# Mutating a nanobody against a Chloroflexota ester cyclase

The target is an ester cyclase from a Chloroflexota bacterium.

Target sequence: MTSAYRDSVERITKMFSTGDTSTAAAVLAPNYLDHQGLGEPVQGSGGFEDVVAAARRSYDELAVRIVDAVAEGDKIAVRLRWNGRRGGKAVVRETIDLLRLENGKVVEHWGSHLWTSEESAGGAPSQG

Starting nanobody, numbered sequentially along the chain: EVQLVESGGGLVQAGGSLRLSCVASGITISNDVLAWYRQPPGNERDWVATIYDTKTKYADSVKGRFTVSRDNAKNTLYLQMNSLEPEDTATYYCWDYWDYIWGQGTLVTVSS

This is the structural model for those sequences.
Amino acid sequence: MTSAYRDSVERITKMFSTGDTSTAAAVLAPNYLDHQGLGEPVQGSGGFEDVVAAARRSYDELAVRIVDAVAEGDKIAVRLRWNGRRGGKAVVRETIDLLRLENGKVVEHWGSHLWTSEESAGGAPSQG
Amino acid sequence: EVQLVESGGGLVQAGGSLRLSCVASGITISNDVLAWYRQPPGNERDWVATIYDTKTKYADSVKGRFTVSRDNAKNTLYLQMNSLEPEDTATYYCWDYWDYIWGQGTLVTVSS
């Protein structure tokens, strides 16, 4: 259970990290709903692809990985760490993300920003 | 440090137009996901429009009346609001999606 759900999230993080969303429909259900979206919910693998493209335009060298994961029932909660560059500066951020799975595919996502830290911020993370 | 500063709000008659501006510093708006939200008096903040790359998206309540755009040379996001109605009365905020940065808002009041 946890292993399969974690594998699904790792495939999602890999699509963000590489920009290759060609397998999005194999990971995400046709009725996938991302409540976070792009300021408004997005749907389907097409909506997901829009989110990946937006992230990768905003940050160079984007890499996303799972830091923590907890799964129960049909859901997995993950803490994600996002590393990238913006304007030549290293940027690190973390998010907390809840995903619901159905029949081996991700059907829903909720997410929230936790914190962001930039290179010129003196290295100490800011909690805000 | 990332900052967003809105301006251009004011009092306008129903059917009128306003153009809001959001000047950004500390980011390059051409590469980011930027949005407009509004908060009517006594209500929650509602999404209005998003611009990312060459794409724009709008809430159903504003489609055909509002246009989001940007001027990369001025690092400024715009919201052109036409055919305004009293229900558009709200404080309007610009927002940087990835950094979760909000401006301080600009008040738009539409009188009947």

All structures and binding effects described here are computed predictions, not measurements.

## Step 1: Lys55→Tyr/Trp98→Ser

Lys55→Tyr/Trp98→Ser greatly reduces predicted binding. In the starting design, Lys55 of CDR2 forms a salt bridge with target Asp50. Trp98 of CDR3 lies against target Ala54, Ala55, Ser58, Tyr59 and Arg93, and hydrogen-bonds to Ser58. Tyrosine lacks the charge and serine the bulk, but the mutant cannot be placed reliably, and neither mutation can be singled out. The starting design remains the parent, the best design so far on which the next step builds.

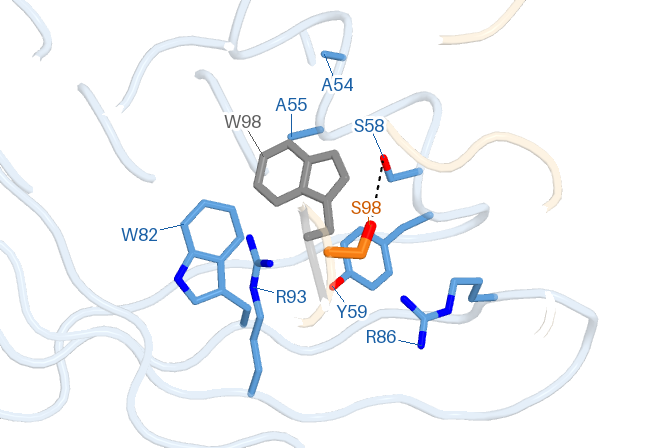
Trp98→Ser near target Ala54, Ser58, Tyr59 and Arg93, with the old side chain gray, the new one orange and target residues blue. These views use one predicted model apiece and draw its polar contacts as dashes; the text counts only contacts that most of the models share.

## Step 2: Ile27→Asn/Val33→Ile/Asp53→Glu

The predicted effect of Ile27→Asn/Val33→Ile/Asp53→Glu is negative. In the parent's CDR1, Ile27 grazes target Arg86 and Val33 rests on target Leu38, while Asp53 in CDR2 pairs with target Arg57. Longer side chains at 33 and 53 may fit less well, though the mutant's pose is too uncertain to tell.

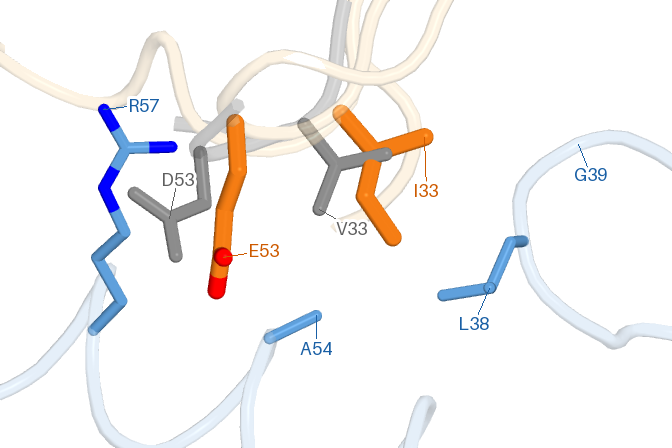
Val33→Ile and Asp53→Glu with target Leu38, Gly39, Ala54 and Arg57.

## Step 3: Asp32→Tyr/Tyr52→Phe/Asp99→Phe

With Asp32→Tyr/Tyr52→Phe/Asp99→Phe, predicted binding is reduced. Tyr32 in CDR1 adds packing against target Ser58 and Arg86, and the CDR2 ring at 52 shifts from target Leu38 and Asp50 toward Ala53 and Arg57. In CDR3, Phe99 gains packing but gives up a salt bridge to target Arg86 and a hydrogen bond to target Tyr59. Binder Asn31 also loses its bonds to target Ser58. The new packing apparently fails to repay the polar losses.

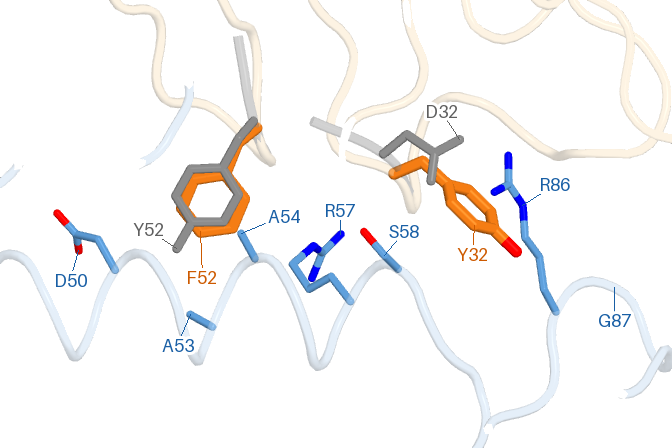
Tyr52→Phe and Asp32→Tyr with target Ala54, Arg57, Ser58 and Arg86.

## Step 4: Val33→Ile/Tyr97→Pro/Tyr100→Leu

Val33→Ile/Tyr97→Pro/Tyr100→Leu has a strongly negative predicted effect. The parent's Val33 and Tyr97 both contact target Leu38. In CDR3, Tyr97 hydrogen-bonds to the backbone of target Gly37, and Tyr100 to target Gln36. Proline and leucine side chains cannot make these bonds, and proline may distort the loop, but no dependable pose is available to check this.

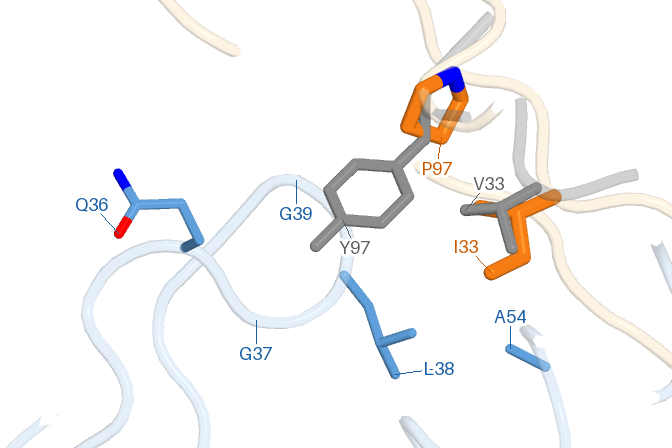
Val33→Ile and Tyr97→Pro beside target Gln36, Gly37, Leu38 and Gly39.

## Step 5: Ser30→Glu/Asn31→Leu

Ser30→Glu/Asn31→Leu, in CDR1, improves predicted binding. Ser30 only brushes target Arg57, whereas Glu30 hydrogen-bonds to it through its own backbone. Leu31 keeps the backbone bonds to target Ser58 and adds packing against Arg57, whose aliphatic stem suits a nonpolar neighbor. Either mutation could be responsible, and both enter the parent.

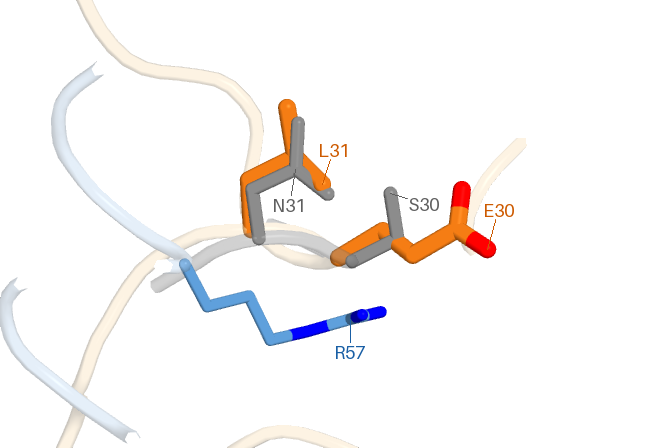
Asn31→Leu and Ser30→Glu beside target Arg57.

## Step 6: Tyr100→Ser

Tyr100→Ser leaves predicted binding essentially unchanged. In this parent, Tyr100 bonds to the backbone of target Gly111 and leans on target His113. Serine keeps only the His113 contact, suggesting that the ring and its hydrogen bond contribute little. The parent retains tyrosine.

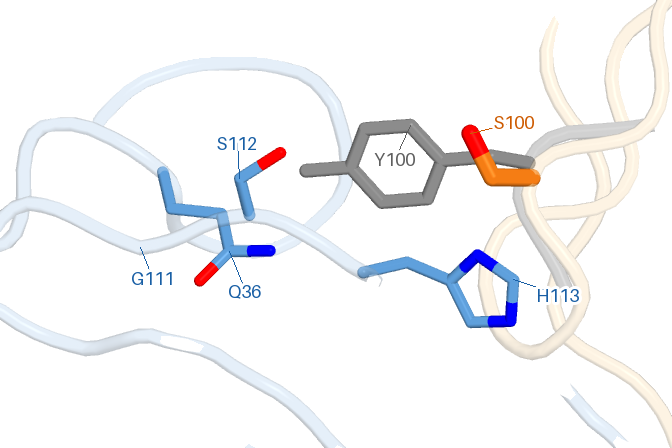
Tyr100→Ser with target Gln36, Gly111, Ser112 and His113.

## Step 7: Asp32→Thr

The predicted effect of Asp32→Thr is positive. Aspartate at this CDR1 position lightly touches target Ser58 and Arg86, and threonine only Ser58. Elsewhere, binder Tyr100 gains packing against target Ser112. These small shifts do not clearly explain the gain. Thr32 is carried forward.

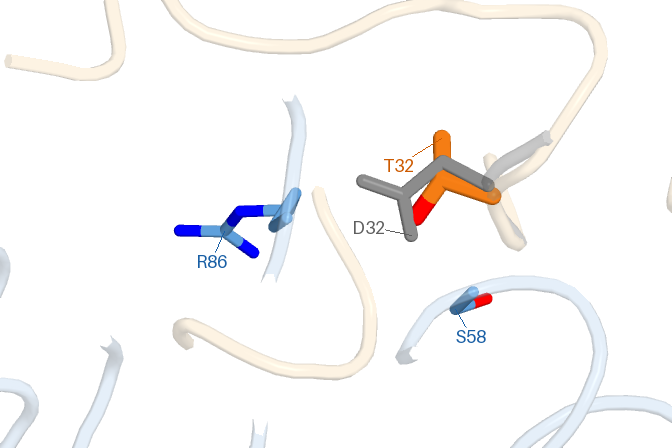
Asp32→Thr near target Ser58 and Arg86.

## Step 8: Tyr100→Glu

Predicted binding is sharply reduced by Tyr100→Glu. Tyrosine lies against target Ser112 and His113, while glutamate contacts just His113, adding a hydrogen bond to it. Meanwhile, binder Ile27 loses its packing against target Arg86, and binder Asp99 its bond to target Thr116. In this parent, those losses may outweigh the new bond.

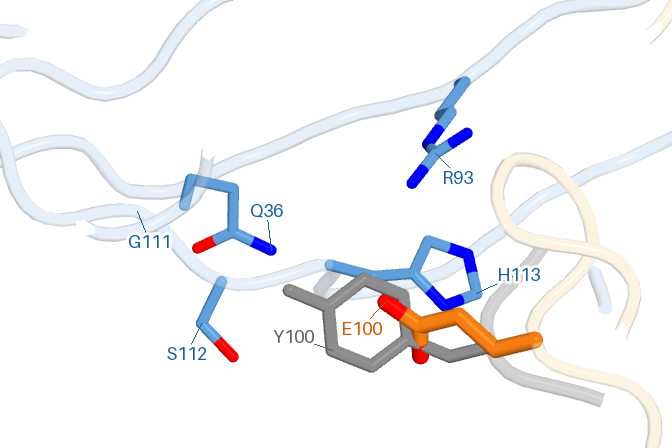
Tyr100→Glu with target Gln36, Arg93, Ser112 and His113.

## Step 9: Glu30→Asp/Leu31→His/Thr32→Gln

Glu30→Asp/Leu31→His/Thr32→Gln reduces predicted binding. Asp30 loses the backbone bond to target Arg57. His31 still lies against that arginine but drops the backbone-to-backbone bond with target Ser58. Although Gln32 gains a bond to Ser58, CDR1 seems to sit less well on the target helix.

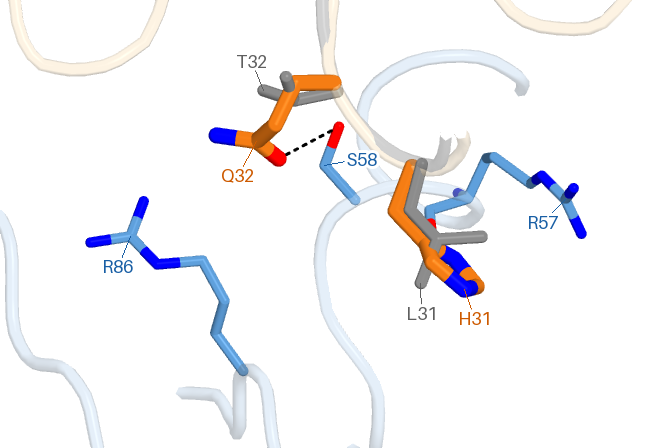
Leu31→His and Thr32→Gln with target Arg57, Ser58 and Arg86.

## Step 10: Thr32→Asp/Lys55→Gly

For Thr32→Asp/Lys55→Gly, the predicted effect is strongly negative. Glycine removes the salt bridge to target Asp50 and may loosen CDR2. Asp32 reverses step 7, and binder Tyr100 loses its contact with target Ser112. The missing salt bridge is a plausible cost, but the reversal probably contributes too.

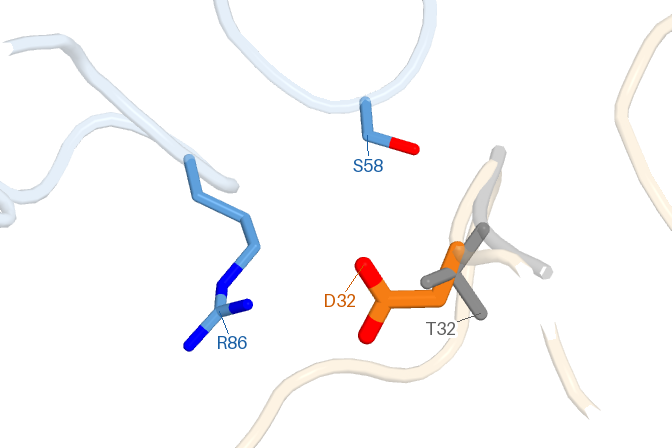
Thr32→Asp near target Ser58 and Arg86.

## Step 11: Asp99→Ser

Asp99→Ser greatly reduces predicted binding. Aspartate forms a salt bridge with target Arg86 and a hydrogen bond with target Thr116, whereas serine merely skims them. Binder Asp96 takes up a bridge to Arg86, but binder Tyr97 and Tyr100 both lose packing. A carboxylate at 99 therefore seems to help seat CDR3.

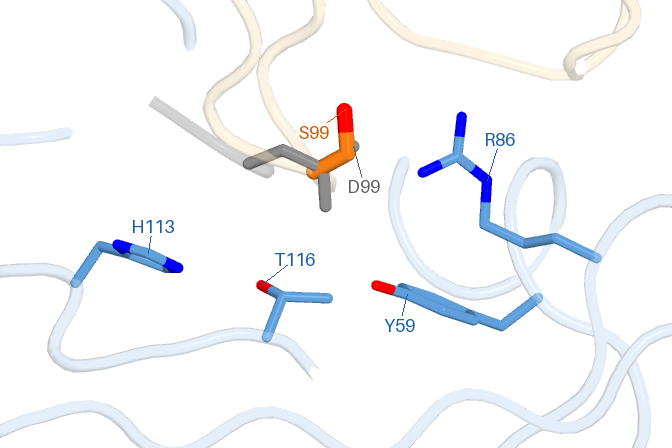
Asp99→Ser with target Tyr59, Arg86, His113 and Thr116.

## Step 12: Tyr97→Arg

With Tyr97→Arg, predicted binding is greatly improved. Arginine preserves the bond to the backbone of target Gly37 and the packing against target Gln36 and Leu38, and adds a hydrogen bond to Gln36. Its long stem and multiple donors appear to suit this loop, despite the like charge of target Arg93 nearby. Arg97 joins the parent.

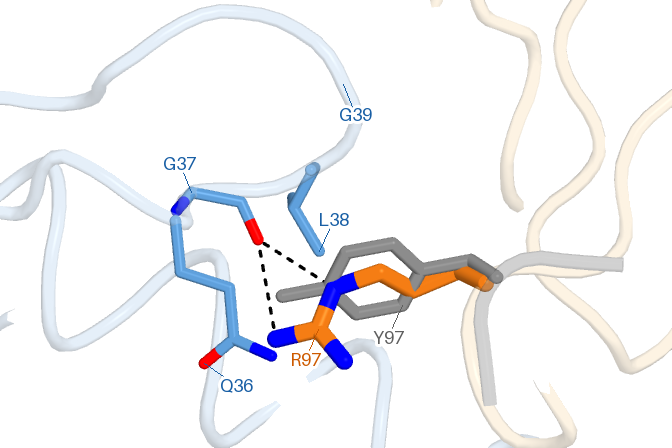
Tyr97→Arg beside target Gln36, Gly37, Leu38 and Gly39.

## Step 13: Thr50→Trp

Thr50→Trp has a large negative predicted effect. This CDR2 threonine hydrogen-bonds to the backbone of target Leu38, while tryptophan only presses against that residue. Binder Leu31 loses contacts with target Arg57 and Ser58, and binder Asp99 its packing with target Thr116, suggesting that the bulky ring displaces the nanobody.

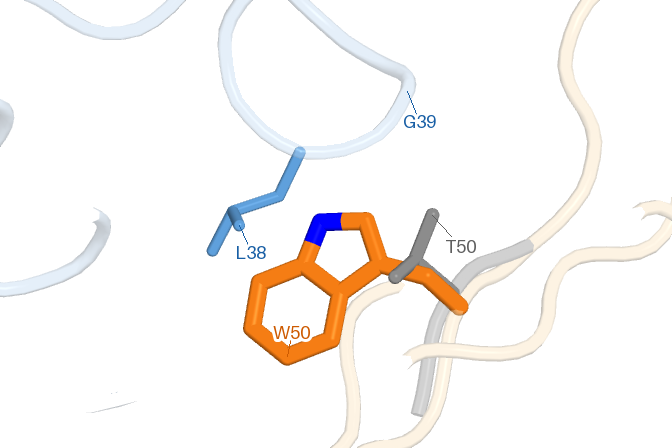
Thr50→Trp beside target Leu38 and Gly39.

## Step 14: Thr32→Asp/Lys57→Arg/Tyr100→Glu

Thr32→Asp/Lys57→Arg/Tyr100→Glu improves predicted binding. Binder position 32 still only grazes target Ser58. Binder position 57, in CDR2, trades a faint contact with target Asp50 for faint ones with Glu40 and Val42. Glu100 keeps tyrosine's bond to target Gln36 and its packing with His113, and adds bonds to target Ser112 and the His113 backbone.

Glutamate thus fares differently than in step 8, perhaps because binder Arg97 now offsets its charge, although no single mutation can be credited. All three pass into the parent.

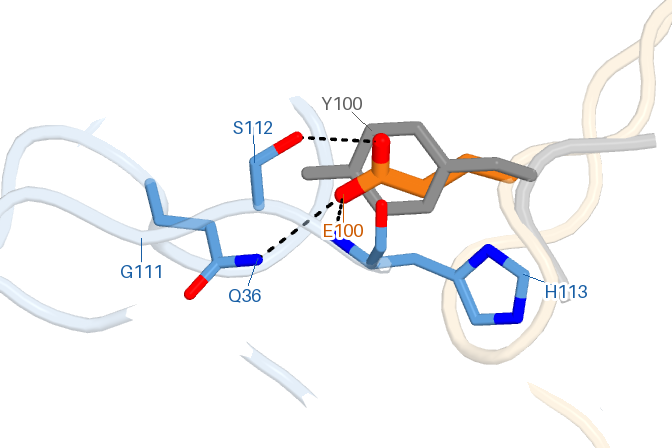
Tyr100→Glu with target Gln36, Gly111, Ser112 and His113.

## Step 15: Ile27→Pro

Predicted binding is greatly reduced by Ile27→Pro. Isoleucine's packing against target Arg86 gives way to a backbone bond with target Lys89, and binder Thr28 reaches target Glu118. However, binder Glu30 and Leu31 let go of target Arg57, and Leu31 loses a bond to target Ser58. Proline probably reshapes CDR1 at the expense of its hold on the helix.

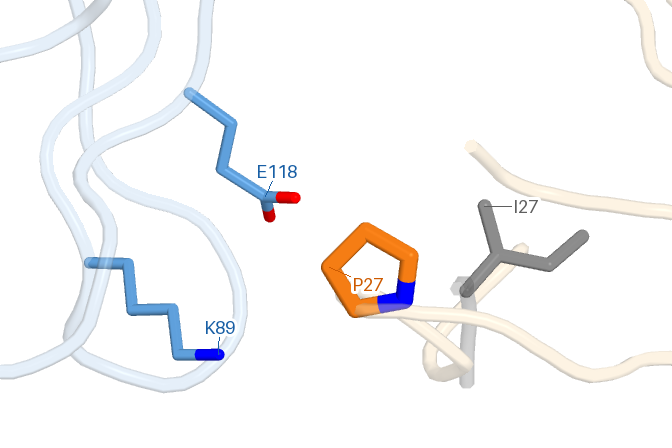
Ile27→Pro near target Lys89 and Glu118, with the old binder laid onto the new pose.

## Step 16: Ile27→Tyr

The predicted effect of Ile27→Tyr is negative. Where isoleucine rests on target Arg86, tyrosine finds no stable contact, and binder Glu30 again loses its bond to target Arg57. The larger ring may not fit where the branched side chain does.

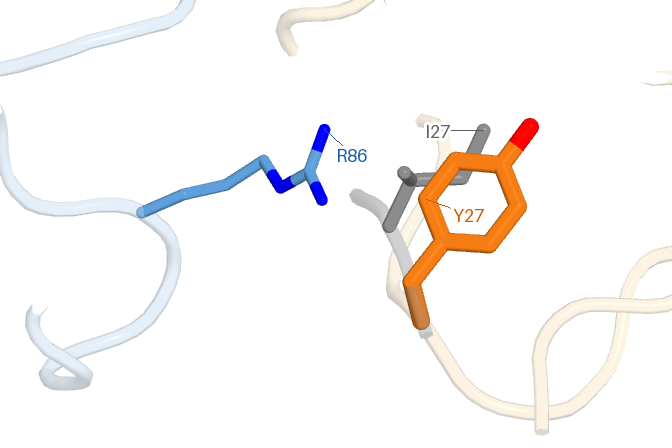
Ile27→Tyr near target Arg86.

## The resulting design

The best design comes from step 14 and carries Ser30→Glu/Asn31→Leu/Lys57→Arg/Tyr97→Arg/Tyr100→Glu, with position 32 back at aspartate. Its predicted binding is greatly improved over the start, and its interface is modelled with confidence.

Final sequence: EVQLVESGGGLVQAGGSLRLSCVASGITIELDVLAWYRQPPGNERDWVATIYDTKTRYADSVKGRFTVSRDNAKNTLYLQMNSLEPEDTATYYCWDRWDEIWGQGTLVTVSS

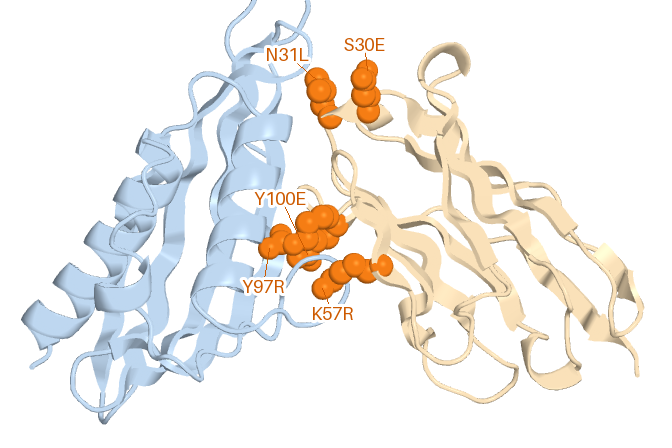
The whole final complex, with the target pale blue, the binder pale orange and side chains that differ from the start as orange spheres.

## What this target wants from a binder

Along the target loop from Gln36 to Glu40, the predictions favor hydrogen-bond donors: arginine at binder position 97 and a compact threonine at 50. Binder Val33, Tyr37, Trp47, Tyr52 and Trp95 supply the surrounding packing.

At the target helix from Asp50 to Ser58, the favored design uses the broad ring of binder Trp98, salt bridges from binder Asp53 and Lys55, and backbone bonds from binder Glu30 and Leu31, although none of these is tested alone. Target Arg86 is best met by isoleucine at binder position 27 and aspartate at 99. Position 100 depends on context, with glutamate favored only in a design that also carries Asp32, Arg57 and Arg97.

The predictions disfavor bulk at binder position 50, proline or tyrosine at 27, and loss of the charge at 99. New local contacts tend not to help when CDR1 loses its backbone bonds to target Arg57 and Ser58.